Student: How does a small helical binder grip a site where oily side chains lie among acids and bases? It has to cover the nonpolar surface without stranding charges away from water. Our target is a nucleotidyltransferase, possibly just one domain of it, and the minibinder has 69 residues.

Target: MRSDTERLRDILEAIENIEKYTKQGKQRFEQDELVYTWIVYHLQIIGEASSAMSKTFMENHLEIPWRDMIDFRNILVHEYFQIDSRIIWKVVTEELPNLKKMVLEILKKLHD

Starting design: SKARAFLRLLRASGTENPEELARSLKEFFEENDVDEDDAEELEELIRNNASRDALRRFLKRIKEKFVDQ

Structure prediction before any mutation:
Amino acid sequence: MRSDTERLRDILEAIENIEKYTKQGKQRFEQDELVYTWIVYHLQIIGEASSAMSKTFMENHLEIPWRDMIDFRNILVHEYFQIDSRIIWKVVTEELPNLKKMVLEILKKLHD
Amino acid sequence: SKARAFLRLLRASGTENPEELARSLKEFFEENDVDEDDAEELEELIRNNASRDALRRFLKRIKEKFVDQ
């Protein structure tokens, strides 16, 4: 059974895997099916880890948008609106840097 | 942020209930700075009891503005 801390590290790793390809630019993301799939896969990992986090842990760390990450994963999985890749790009470039910062700060406190 | 608010709107847009979709659009507009003409159009759609399809077409236009920012 994975702990809340282990799941938080899973989120960090997924963010880092996404950043590997967002550094290469929007055009690569829009034109390369493998890059698109890789990024979407790791966004789903973030949402899944968020969904599995204990209620107590989430309540103690409200700076992280747990519900939003879970909801985004549900959108990606169900594809009932055929999500626009431009929205995915906007989310990964605008939201993930702050999420990474918050995750790193929490992990630092847990180590201390 | 505006991206997280827009994702919540997209999640809500899967509803079969046009009143629920309209309410979600209003919440998004209240939390974010949007074009005054778009806000007026939403109020008119609500006043006229716009169908789910009409509200979804409006949302599609709002999406295009959001991704262009």

Tutor: At the start, the binder's helix 1 lies against the target's nonpolar Phe72, Ile75, Ile87 and Val91 and its acidic Asp68, Asp71 and Glu95. Helix 4 meets target Asp84, Arg86, Ile87 and Lys90. Every structure and outcome here comes from computation, with no affinity measured. Each mutant is compared with the baseline, the best design so far.

Student: What does p.Arg8Lys/p.Lys63Leu do to the binder?

Tutor: It becomes less likely to bind, by the model. Binder Arg8 forms a salt bridge with target Asp68, and binder Lys63 forms one with target Asp84. Lysine shortens the reach at 8, and leucine removes the charge at 63. Either could matter, but the mutant has no reliable placement from which to read new contacts.

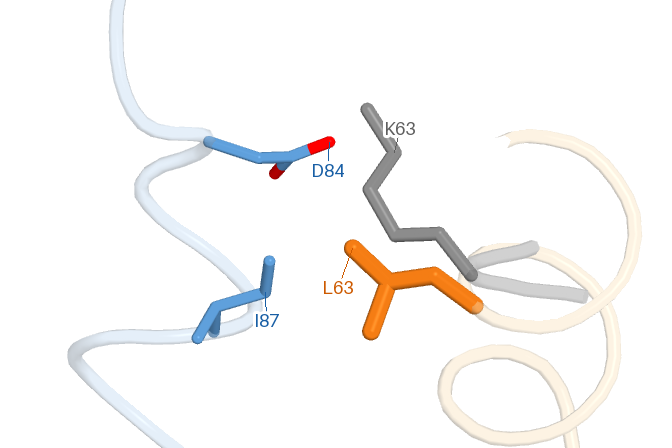
Binder p.Lys63Leu, overlaid on the earlier pose, with the old side chain gray, the new one orange and target Asp84 and Ile87 blue. The close-ups each come from a single predicted structure, whose polar contacts are dashed; only those that persist from model to model count as bonds in the text.

Student: And p.Leu7Ser/p.Gln69Asp?

Tutor: The model rates it less likely to bind. Binder Leu7 rests on target Phe72 and Val91, a greasy surface that polar serine probably covers poorly. The binder's terminal Gln69 has a backbone hydrogen bond with target Lys90. The mutant's pose is too uncertain to show what survives.

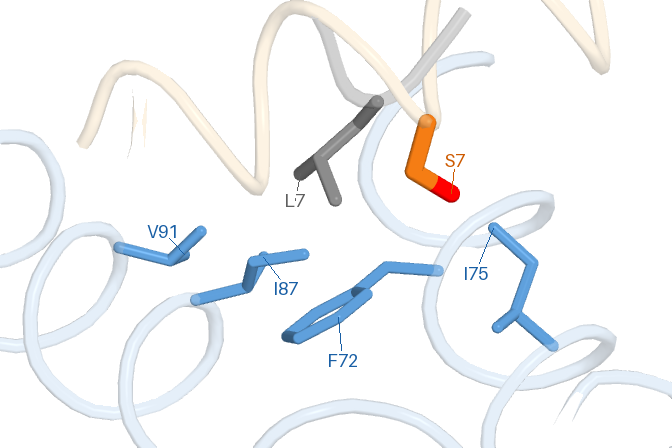
Binder p.Leu7Ser, overlaid on the earlier pose, with target Phe72, Ile75, Ile87 and Val91.

Student: How about p.Arg11Gln/p.Arg56His?

Tutor: Binding is predicted to be less likely. Binder Arg11 lies against target Ile75 and pairs with Asp71, while binder Arg56 only grazes target Phe81. Neutral glutamine cannot keep that salt bridge, a plausible cause, though no dependable pose emerges.

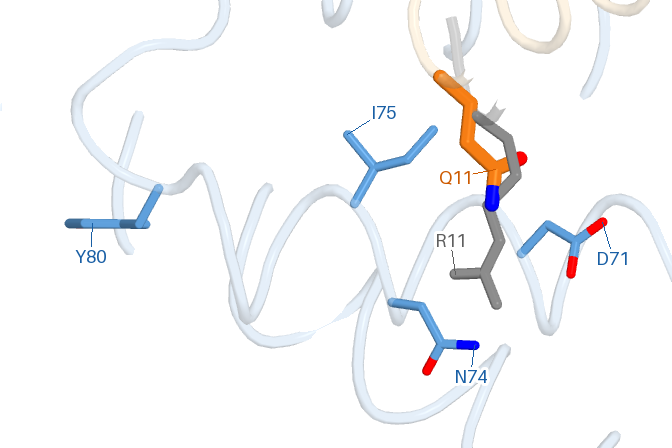
Binder p.Arg11Gln with target Asp71, Asn74, Ile75 and Tyr80.

Student: What happens with p.Arg52Met/p.Gln69Trp?

Tutor: This mutant is less likely to bind, according to the model. Binder Arg52, in helix 4, has no lasting target contact, and Gln69 offers a backbone hydrogen bond. With the new placement unresolved, the contacts don't explain the result.

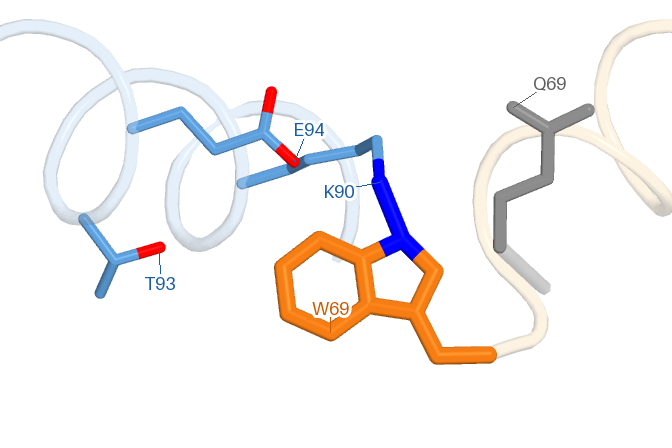
Binder p.Gln69Trp with target Lys90, Thr93 and Glu94.

Student: And p.Leu10Lys/p.Lys63Arg?

Tutor: The computed chance of binding falls. Binder Leu10 and Lys63 both lean on target Ile87. Lysine at 10 may bring charge against that nonpolar residue, while arginine at 63 keeps a positive charge that sits near target Arg86. The model cannot place the mutant firmly enough to check either idea.

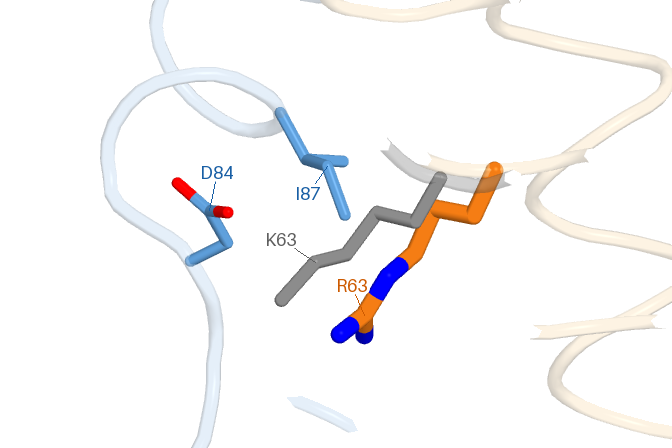
Binder p.Lys63Arg with target Asp84 and Ile87.

Student: What of p.Arg8Met/p.Arg11Tyr?

Tutor: By the model, it is less likely to bind. These helix 1 arginines pair with target Asp68 and Asp71, and both replacements are neutral. No clear pose results, but leaving those acids without partners is a reasonable explanation.

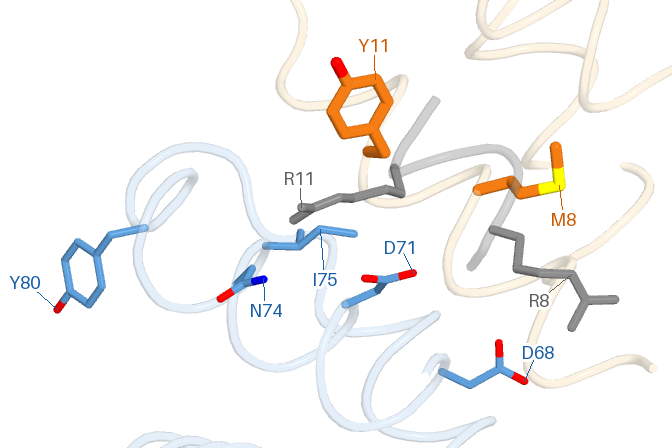
Binder p.Arg8Met/p.Arg11Tyr with target Asp68, Asp71, Asn74, Ile75 and Tyr80.

Student: How does p.Leu7Phe/p.Leu10Asn fare?

Tutor: It comes out less likely to bind in the prediction. Together the binder's two leucines cover target Phe72, Val91 and Ile87. Phenylalanine may be too bulky and asparagine too polar, although the new contacts are uncertain.

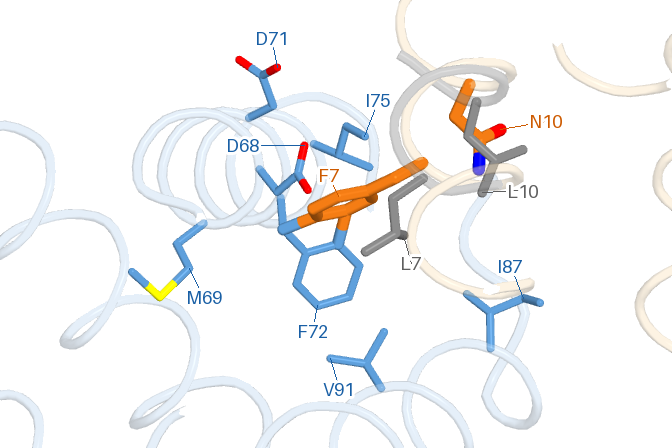
Binder p.Leu7Phe/p.Leu10Asn with target residues including Phe72, Ile75, Ile87 and Val91.

Student: And p.Ala3Asp/p.Gln69Leu?

Tutor: The model finds binding less likely, so the starting design remains the baseline. Binder Ala3 sits against target Glu95, which could repel an aspartate. Without a trustworthy pose, I cannot tell that apart from an effect of leucine at the binder's end.

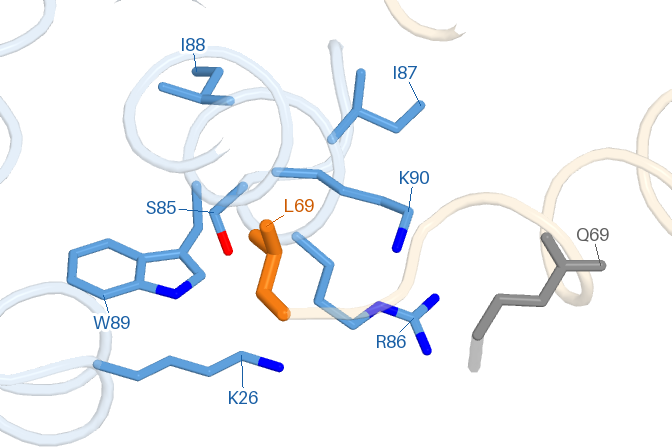
Binder p.Gln69Leu, overlaid on the earlier pose, with target residues including Lys26, Arg86, Ile87 and Lys90.

Student: What about p.Ser1Met/p.Arg4Ile?

Tutor: It is far more likely to bind, by the model, and becomes the baseline. Before, binder Ser1 hydrogen-bonds to target Glu95, and binder Arg4 touches target Pro65 and forms salt bridges with Asp68 and Glu95. Now Met1 nestles against target Pro65, Met69 and Glu95, with a backbone hydrogen bond to Asp68. Ile4 meets target Asp68, Phe72 and Val91.

The pose also shifts: binder Ala3 reaches target Val91, and binder Leu7 moves from Val91 to Ile87. Nonpolar packing seems to outweigh the lost salt bridges, though neither mutation can take the credit alone.

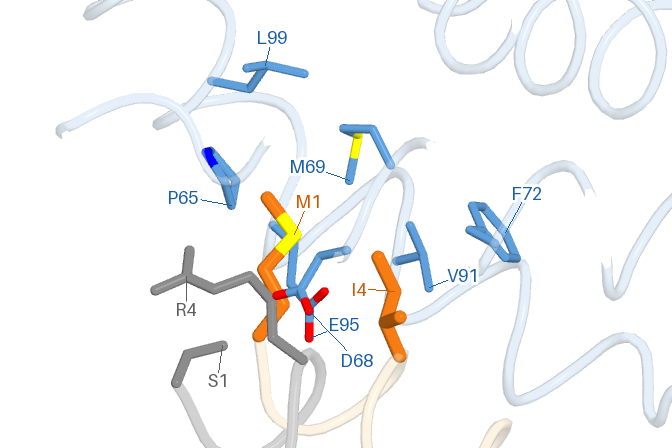
Binder p.Ser1Met/p.Arg4Ile with target residues including Pro65, Asp68, Met69, Phe72, Val91 and Glu95.

Student: What does p.Leu7Ala/p.Glu27Arg do?

Tutor: Binding becomes more likely in the model, and both mutations carry forward. Binder Ala7 keeps leucine's contact with target Phe72 but gives up Ile87. Binder Leu10 and Val67 pick up that isoleucine as Lys63 leaves it, and binder Arg11 reaches target His78. A smaller residue may let helix 1 settle better. Position 27, in helix 2, has no stable target contact either way, but its charge reversal could contribute.

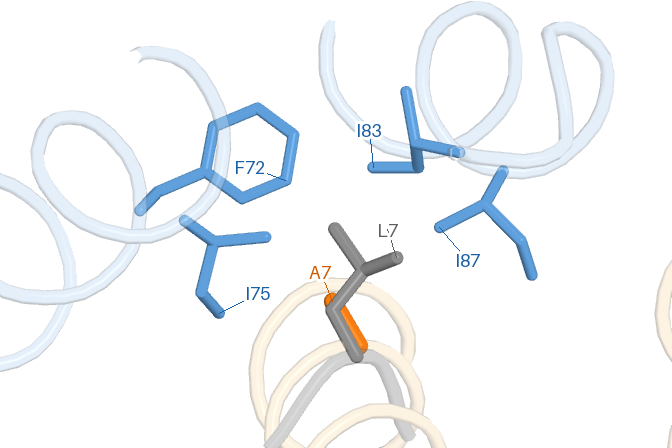
Binder p.Leu7Ala with target Phe72, Ile75, Ile83 and Ile87.

Student: And p.Phe6Ile/p.Glu16Leu?

Tutor: The model judges it more likely to bind, making it the new baseline. By this stage binder Phe6 has no consistent target contact, and Ile6 only brushes target Ile87. Loop position 16 holds no contact in either form. Elsewhere, the binder's own Asp68 gains a salt bridge with target Arg86, and target Ile87 regains binder Lys63 while losing Leu10 and Phe66. The benefit may be indirect, since the mutated residues' contacts explain little.

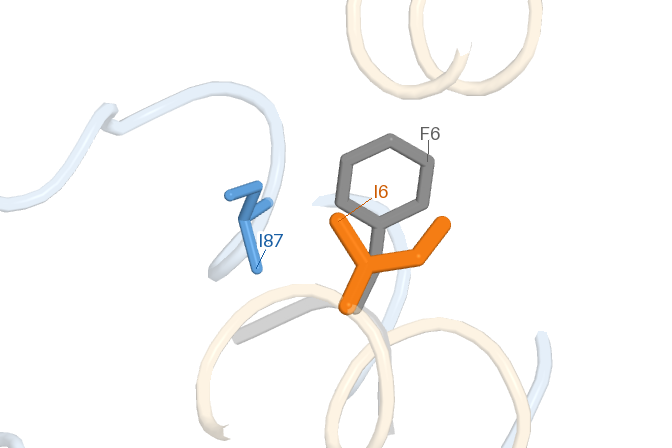
Binder p.Phe6Ile with target Ile87.

Student: How about p.Phe66Leu/p.Asp68Ser?

Tutor: It is predicted to be about as likely to bind, so the baseline stays. Binder Leu66 keeps the backbone hydrogen bond with target Lys90 but loses the ring's packing, and Ser68 drops the salt bridge with target Arg86. Those two side-chain contacts appear dispensable.

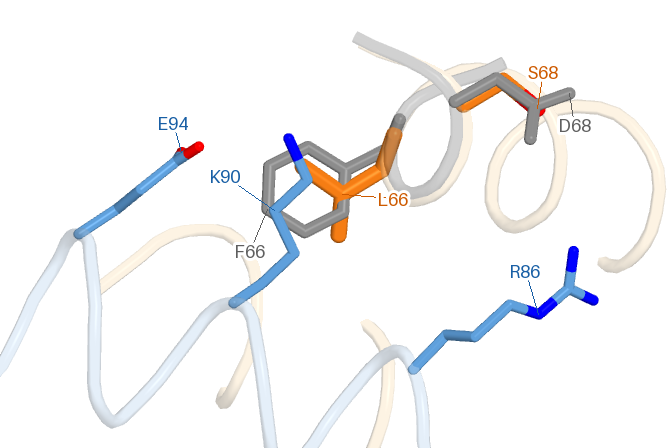
Binder p.Phe66Leu/p.Asp68Ser with target Arg86, Lys90 and Glu94.

Student: What happens with p.Ile4Leu/p.Arg8His?

Tutor: The model makes this mutant far less likely to bind. Binder Leu4 retains isoleucine's partners and adds target Glu95. However, binder Arg8 has salt bridges with target Asp68 and Asp71, whereas His8 merely skims Asp71 and Ile75. Shorter, mostly neutral histidine is the likelier cause, although leucine's different branching may contribute.

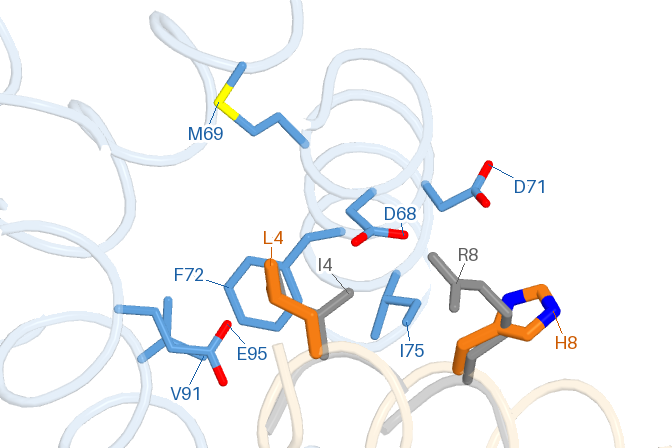
Binder p.Ile4Leu/p.Arg8His with target residues including Asp68, Asp71, Phe72, Val91 and Glu95.

Student: And p.Ala3Leu/p.Ala7Gly?

Tutor: The predicted likelihood of binding drops sharply. Binder Ala3 fits against target Lys90 and Val91, and binder Ala7 against target Phe72. Leucine may crowd the first spot, while glycine removes the methyl group and tends to loosen helices. Both are inferences, as the mutant finds no convincing position.

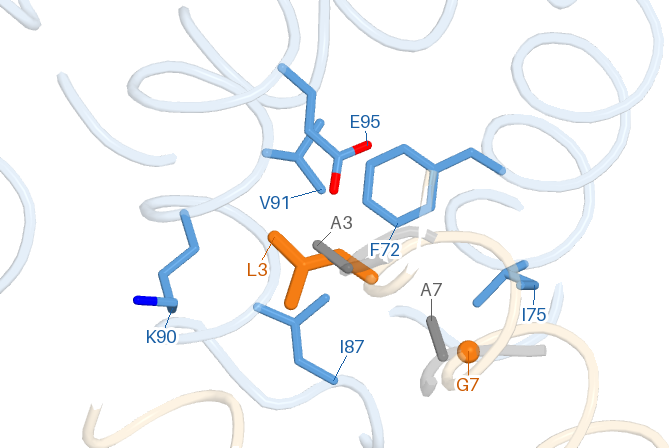
Binder p.Ala3Leu/p.Ala7Gly with target residues including Phe72, Lys90, Val91 and Glu95.

Student: What of p.Phe66Tyr/p.Val67Ile?

Tutor: It is less likely to bind, by the model. Binder Tyr66 hardly reaches target Lys90, losing phenylalanine's packing and backbone hydrogen bond. Binder Ile67 adds target Lys90 to valine's partners, Arg86 and Ile87, but binder Glu64 loses its salt bridge with Arg86. The extra bulk may unsettle the end of helix 4.

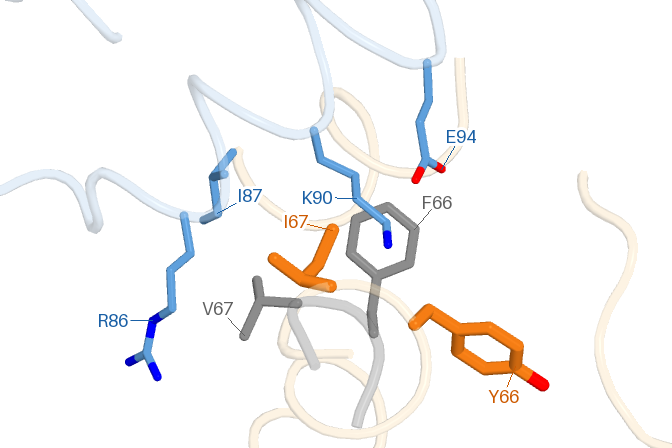
Binder p.Phe66Tyr/p.Val67Ile with target Arg86, Ile87, Lys90 and Glu94.

Student: How does p.Met1Pro/p.Ala7Pro fare?

Tutor: Binding is far less likely, the model says. Binder Met1 contacts target Pro65, Asp68, Met69 and Glu95, whereas Pro1 only grazes Glu95. Binder Pro7 trades target Phe72 for Ile75 and Ile87. Proline lacks the backbone amide hydrogen that a helix uses, so distortion of helix 1 may compound the lost packing.

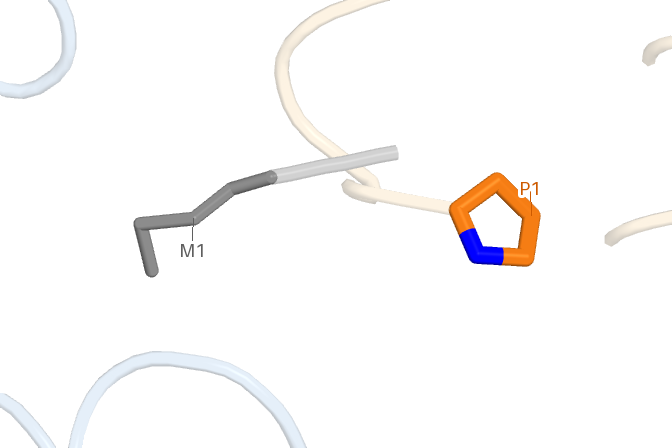
Binder p.Met1Pro, with the old binder overlaid on the new pose and no target residue near enough to draw.

Student: Which design is best overall?

Tutor: The one carrying p.Ser1Met/p.Arg4Ile/p.Phe6Ile/p.Leu7Ala/p.Glu16Leu/p.Glu27Arg. The model places it confidently and rates it far more likely to bind than the start.

Final design: MKAIAIARLLRASGTLNPEELARSLKRFFEENDVDEDDAEELEELIRNNASRDALRRFLKRIKEKFVDQ

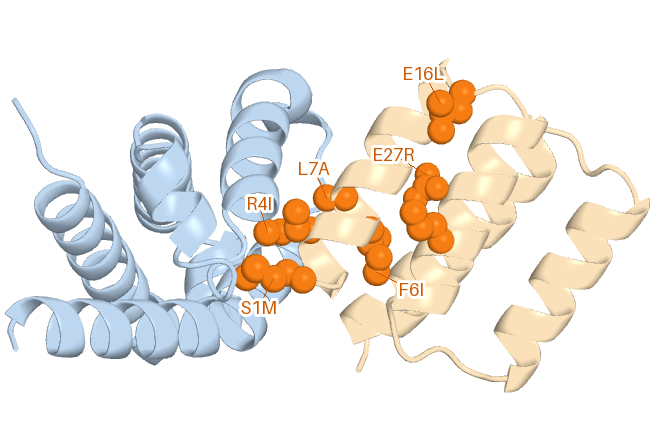
The whole final complex, with the target pale blue, the binder pale orange and side chains that differ from the start as orange spheres.

Student: So what does this target want from a binder?

Tutor: The predictions favor a nonpolar anchor at the binder's beginning: Met1 against target Pro65 and Met69, and Ile4 against target Phe72 and Val91. They favor small alanines at binder positions 3 and 7, followed by long positive side chains, with Arg8 reaching target Asp68 and Asp71, and Arg11 now reaching target His78 and Glu79. On helix 4, binder Lys63 and Glu64 pair with target Asp84 and Arg86, and binder Val67 covers target Ile87. Binder positions 66 and 68 tolerate leucine and serine, with the backbone bond to target Lys90 intact.

Because the mutations come in pairs, each single-position lesson is an inference. With that limit, the predictions argue against replacing the binder's Arg8, Arg11 or Lys63, putting bulk or an acid at 3, putting glycine or proline at 7, or enlarging 66 and 67 together.